# Tuning a nanobody against a carboxypeptidase-like regulatory domain

The target is a carboxypeptidase-like regulatory domain-containing protein from Bacteroidota.

Target sequence: MKKRIATLILLATVYSVSLLAGNETKNSGPESAASSTLSMVVKDKLTGEPLAGVLITIGEIGAKAYTNLDGTCQMYNIPAGKYNISTSYVSYTEKILKEIKVSAGEPASIEIDLTPAR

Starting nanobody: QVQLVESGGGLVQAGGSLRLSCAASGSISSMYAYGWYRQAPGKQRDFLAVIKLDGSTQYADSVKGRFTISRDNAKNTAYLQMNSLKVEDTAVYYCAALDSRDYTRSYWGQGTQVTVSS

Numbering runs sequentially along each chain, without an antibody scheme. All structures and outcomes here are model predictions, untested by experiment.

The nanobody starts with Y32 and Y103 against target loop residue E49, while Y37, V50, A96 and L98 surround target L69. Framework residues F47, A60 and D61 meet the target strand carrying K64 and Y66, and Q58 reaches target G53 and Y89. Each round makes replacements in the reference, the best design so far. Residues belong to the binder unless marked as the target's.

## Round 1: Y32G, G35Y, Y103W

Problem: Y32 hydrogen-bonds to target E49, G35 grazes target L69, and Y103 rests on target E49 and P50. What does redistributing the aromatic rings do?

Solution: Computed binding goes down, and no reliable pose emerges. Glycine cannot supply Y32's hydrogen bond, and the larger side chains may crowd the interface.

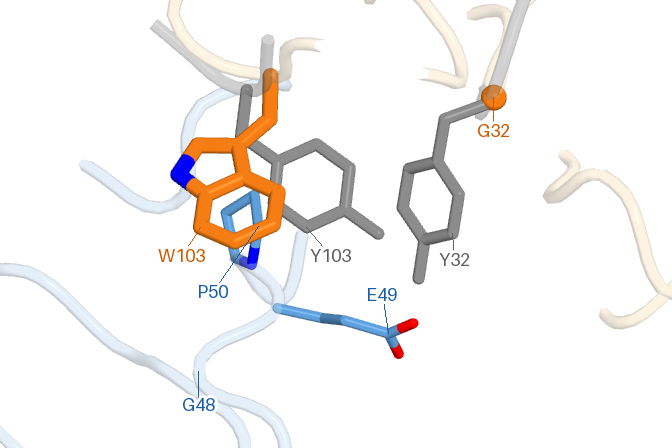
Y103W and Y32G near target G48, E49 and P50, with old side chains gray, new ones orange and target residues blue. These views use one predicted model apiece and draw its polar contacts as dashes; the discussion ignores those that don't recur across predictions.

## Round 2: Y32R, A96P

Problem: Y32 contacts target E49, and A96, at the base of CDR3, sits against target L69. How do arginine and proline fare?

Solution: The pair is strongly disfavored by the calculation, leaving the pose uncertain. Arginine could complement E49, so backbone distortion by proline is a plausible cause.

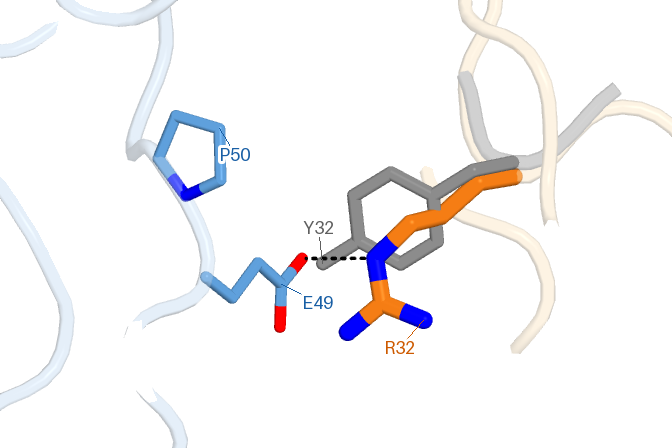
Y32R beside target E49 and P50.

## Round 3: L98K, Y103P

Problem: In CDR3, L98 lies against target P50 and L69, and Y103 against target E49 and P50. What follows from replacing both?

Solution: Predicted affinity decreases sharply. No dependable pose is available to explain it, though proline may bend the loop unfavorably.

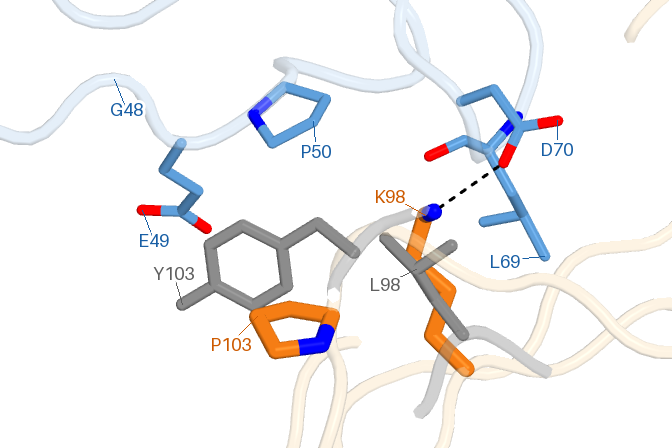
L98K and Y103P near target E49, P50, L69 and D70.

## Round 4: A33V, S56D

Problem: A33 in CDR1 only brushes target L69, and S56 in CDR2 has no lasting contact. What do valine and aspartate change?

Solution: Predicted binding is improved, and this becomes the reference. V33 packs against target L69, while D56 hydrogen-bonds to target S91. Extra nonpolar surface suits leucine and a carboxylate suits serine's hydroxyl, so either replacement may contribute.

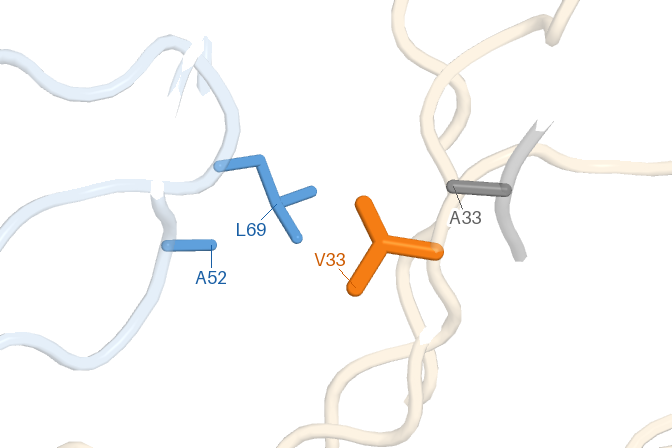
A33V beside target A52 and L69.

## Round 5: S29G, D56S, Y103E

Problem: S29 makes no regular contact, D56 bonds to target S91, and Y103 bonds to target E49 and leans on target P50. How does this trio do?

Solution: It is predicted to be very harmful, with no trustworthy pose. Glutamate may repel target E49, and the shorter serine may not reach target S91.

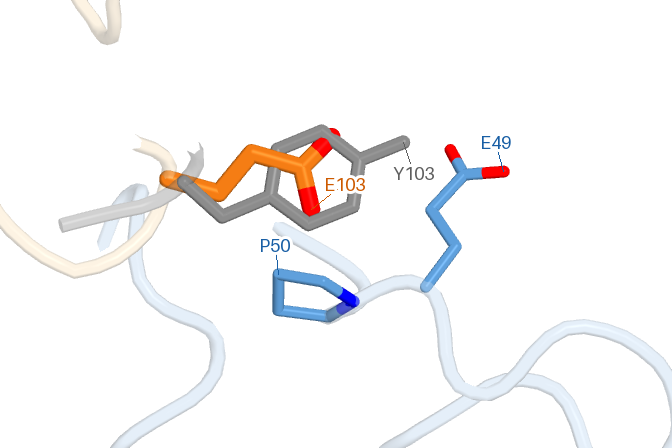
Y103E beside target E49 and P50.

## Round 6: T57S, L98R, Y103A

Problem: T57 skims target V90, L98 now only skims target P50 and L69, and Y103 engages target E49 and P50. What is the combined effect?

Solution: Computed binding goes up substantially, giving a new reference. R98 packs on target L69 and hydrogen-bonds to its backbone, A103 meets target D70, and S57 remains peripheral. R101 gains a salt bridge to target E49, although Q58 stops packing on target G53. Removing the tyrosine may let CDR3 bring its arginines to this acidic region, but no replacement is tested alone.

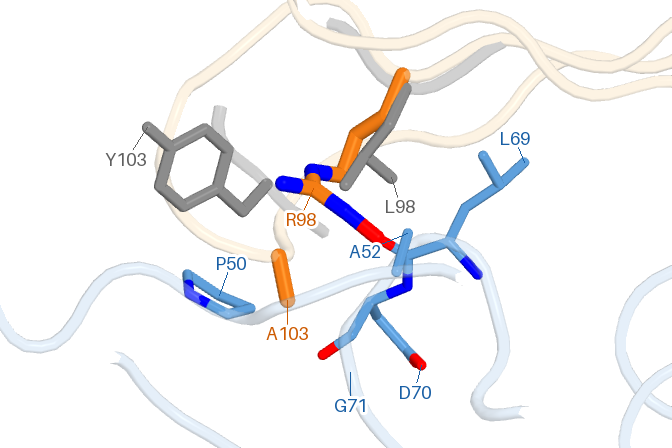
L98R and Y103A near target P50, L69 and D70.

## Round 7: Y59F, S106A

Problem: Y59 lightly touches target Y66, as S106 does target L69. Do their hydroxyls matter?

Solution: Predicted binding is reduced. The pose moves, yet both new residues keep the same faint contacts, leaving the loss unexplained.

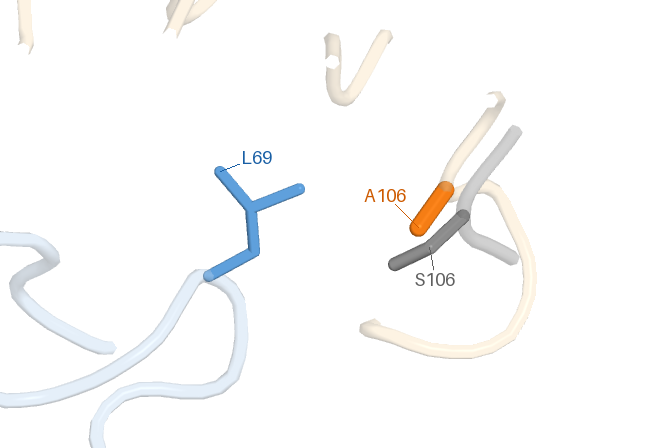
S106A beside target L69.

## Round 8: Y32R, K52W

Problem: Y32 hydrogen-bonds to target E49, and K52 forms a salt bridge with it. What if the charge and the ring trade places?

Solution: Predicted binding is essentially unchanged, so the reference stays. In a shifted pose, R32 pairs with target E49, while W52 covers target E49, L51 and A52 and bonds to target Y89. R101 loses target E49, and Q58 loses its bond to the target S88 backbone. Gains and losses appear to cancel.

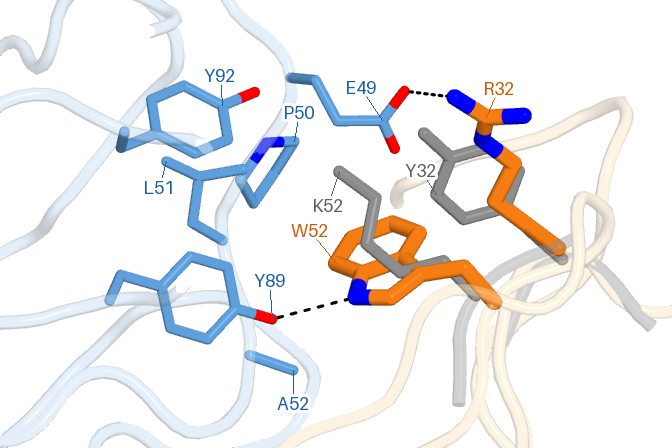
K52W and Y32R near target E49, L51, A52 and Y89.

## Round 9: V50W, A97F

Problem: V50 sits on target A52, and A97 is at the edge of target L69. Is there room for aromatics?

Solution: Predicted affinity decreases steeply. W50 bonds to target Y89 and the target A52 backbone, while F97 adds nothing. The pose shifts, and Q58 loses its bonds to the backbone of target S88 and V90. The bulk probably displaces better contacts than it creates.

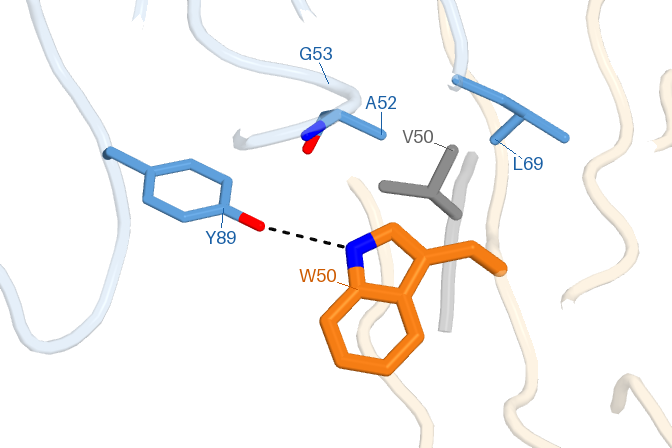
V50W near target A52, G53, L69 and Y89.

## Round 10: Y32L, A97P

Problem: Y32 bonds to target E49, and A97 scarcely meets target L69. What do leucine and proline bring?

Solution: The calculation strongly disfavors them and settles on no clear pose. Leucine cannot hydrogen-bond to glutamate, and proline may strain the base of CDR3.

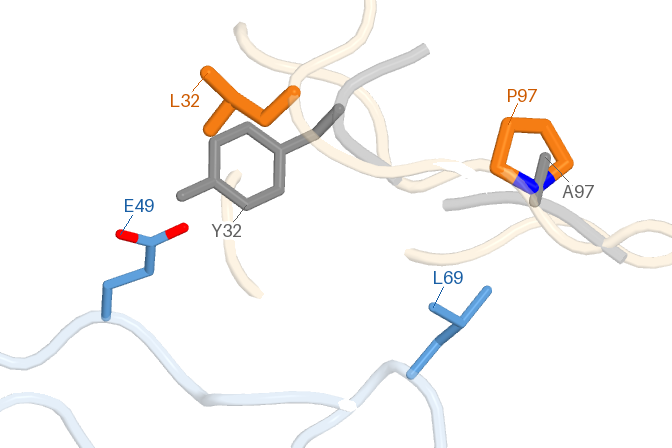
Y32L and A97P near target E49 and L69.

## Round 11: D56K, A97L

Problem: D56 packs on target V90 and bonds to target S91, while A97 grazes target L69. How do a reversed charge and a longer side chain fare?

Solution: Computed binding goes down a long way. K56 still bonds to target S91 but leaves target V90, and L97 gains nothing. At target E49, Y32's packing and R101's salt bridge disappear, perhaps because leucine disturbs the neighboring loops.

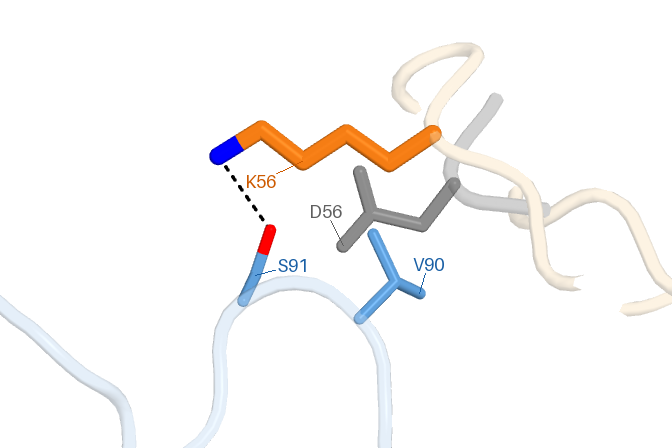
D56K beside target V90 and S91.

## Round 12: S57W, D102F

Problem: S57 brushes target V90, and D102 has no persistent partner. What happens with aromatics at these edges?

Solution: They are predicted to be harmful. F102 reaches target T47, G48 and E49, but W57 remains marginal. The pose moves and Q58's bond to the target V90 backbone breaks, which may outweigh the added packing.

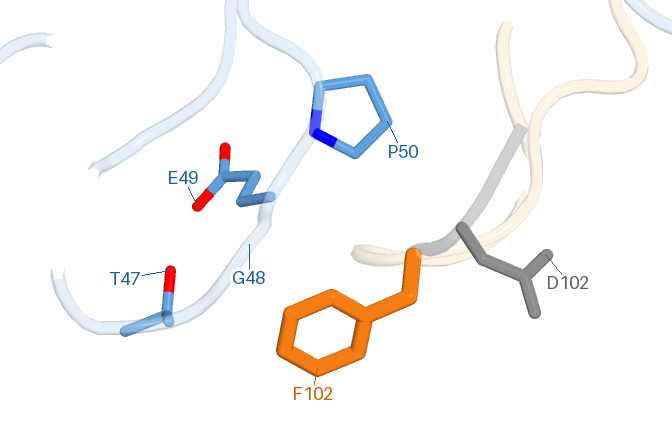
D102F near target T47, G48, E49 and P50.

## Round 13: S29G, D102S

Problem: Neither S29 in CDR1 nor D102 in CDR3 touches the target consistently. Do smaller residues make a difference?

Solution: Predicted affinity increases, and the variant becomes the reference. G29 stays out of contact, S102 grazes target P50, and R98 now packs on that proline. Removing a negative charge near target E49 may help, though G29 could also contribute.

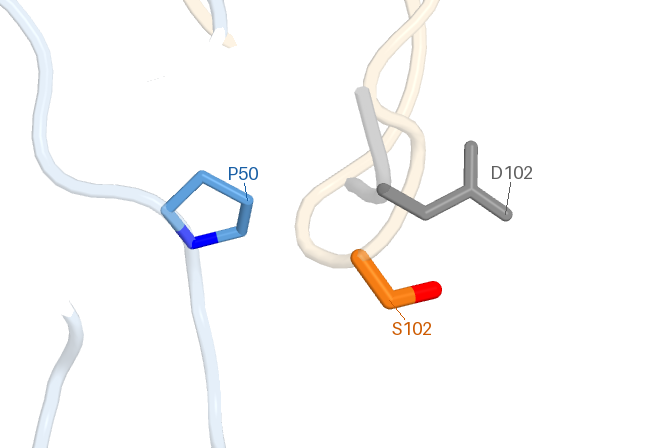
D102S beside target P50.

## Round 14: Y32S, R98Y, S106A

Problem: Y32 holds target E49, R98 bonds to the backbone of target P50 and L69, and S106 packs on target L69. How does replacing all three turn out?

Solution: Predicted binding is greatly reduced, and the pose is unresolved. Serine is probably too short to stand in for Y32, and tyrosine cannot reproduce arginine's spread of hydrogen-bond donors.

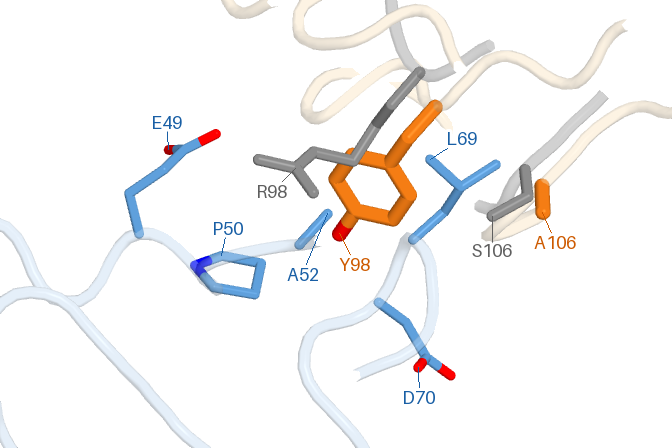
R98Y and S106A near target P50, L69 and D70.

## Round 15: V33A, R98K

Problem: V33 packs on target L69, and R98 bonds to the target backbone at P50 and L69. What do these conservative replacements do?

Solution: They are heavily disfavored by the calculation. A33 only skims target L69, while K98 packs there without the backbone bonds, and D56 loses target V90 and S91. Charge alone seems insufficient at position 98, although the loss of valine may share the blame.

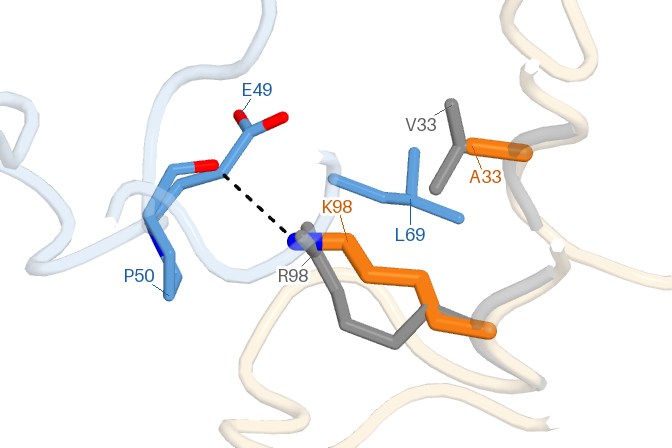
R98K and V33A near target E49, P50 and L69.

## Round 16: S30T, S100R

Problem: S30 in CDR1 and S100 in CDR3 lack stable target contacts. What do an added methyl and a positive charge do?

Solution: They are predicted to be harmless, and the reference stands. Neither new side chain engages the target, which likely explains the indifference.

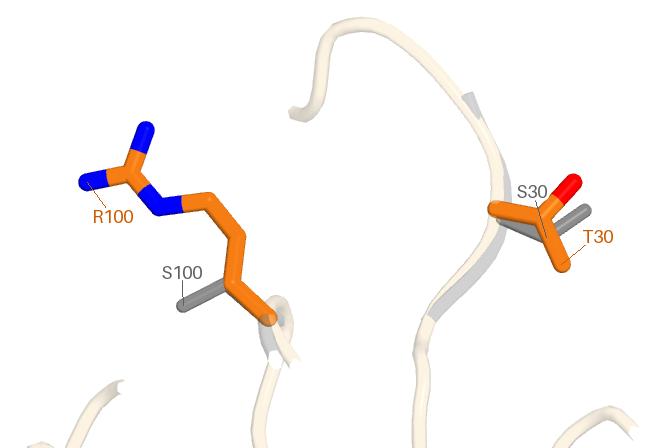
The S30T and S100R replacements, with no target residue close enough to draw.

## Round 17: Y34F, Y59F

Problem: Y34 has no regular target contact, and Y59 just reaches target Y66. What does removing their hydroxyls do?

Solution: Predicted binding is about unchanged, as are their contacts, and the reference is kept. This points toward S106A as the liability in round 7, although the reference differs.

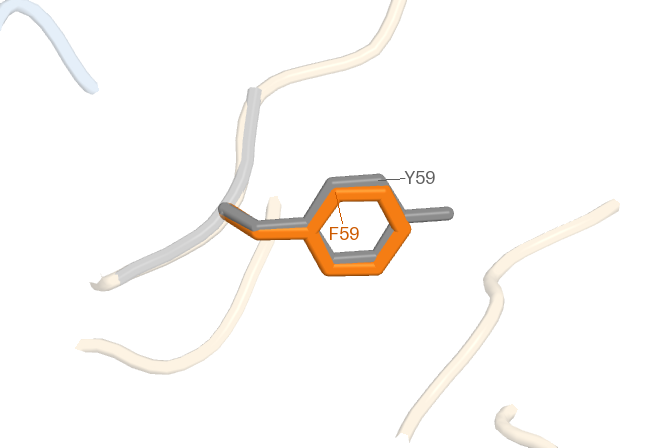
The Y59F replacement, with no target residue near enough to show.

## The resulting design

The best design comes from round 13 and carries S29G, A33V, S56D, T57S, L98R, D102S and Y103A. Its predicted binding is greatly improved over the start, with a confidently modelled interface.

Final sequence: QVQLVESGGGLVQAGGSLRLSCAASGSIGSMYVYGWYRQAPGKQRDFLAVIKLDGDSQYADSVKGRFTISRDNAKNTAYLQMNSLKVEDTAVYYCAARDSRSATRSYWGQGTQVTVSS

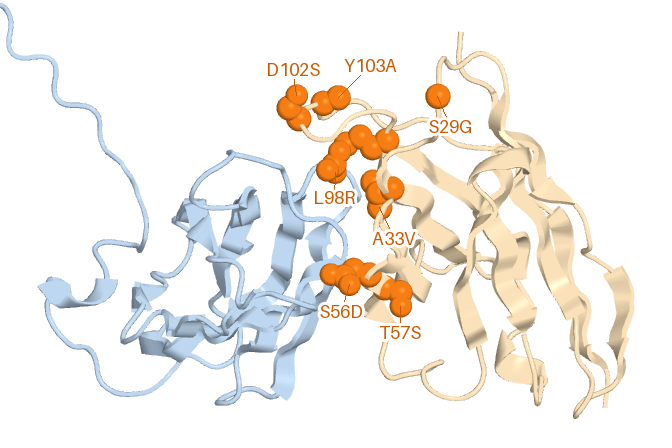
The final complex, with the target pale blue, the binder pale orange and the changed side chains as orange spheres.

## What this target wants

The predictions favor surrounding target E49 with hydrogen-bond donors and positive charge, here from Y32, K52 and R101. Around target L69 they favor compact packing from V33, A96 and S106 alongside Y37, with arginine at 98 bonding to the target backbone. Small neutral residues at 102 and 103 suit this arrangement.

Elsewhere, the favored design places D56 on target V90 and S91, Q58 along the backbone of target G53, S88 and V90, and V50 on target A52. F47 and A60 cover target Y66, and D61 pairs with target K64, though these framework positions are never varied.

The predictions argue against proline in CDR3, bulk at 50 or 97, acid at 102 or 103, lysine or tyrosine at 98, and small or nonpolar residues at 32. Because replacements always come in groups, each preference is an inference. Added contacts appear worthwhile only when the existing hydrogen bonds and salt bridges largely survive.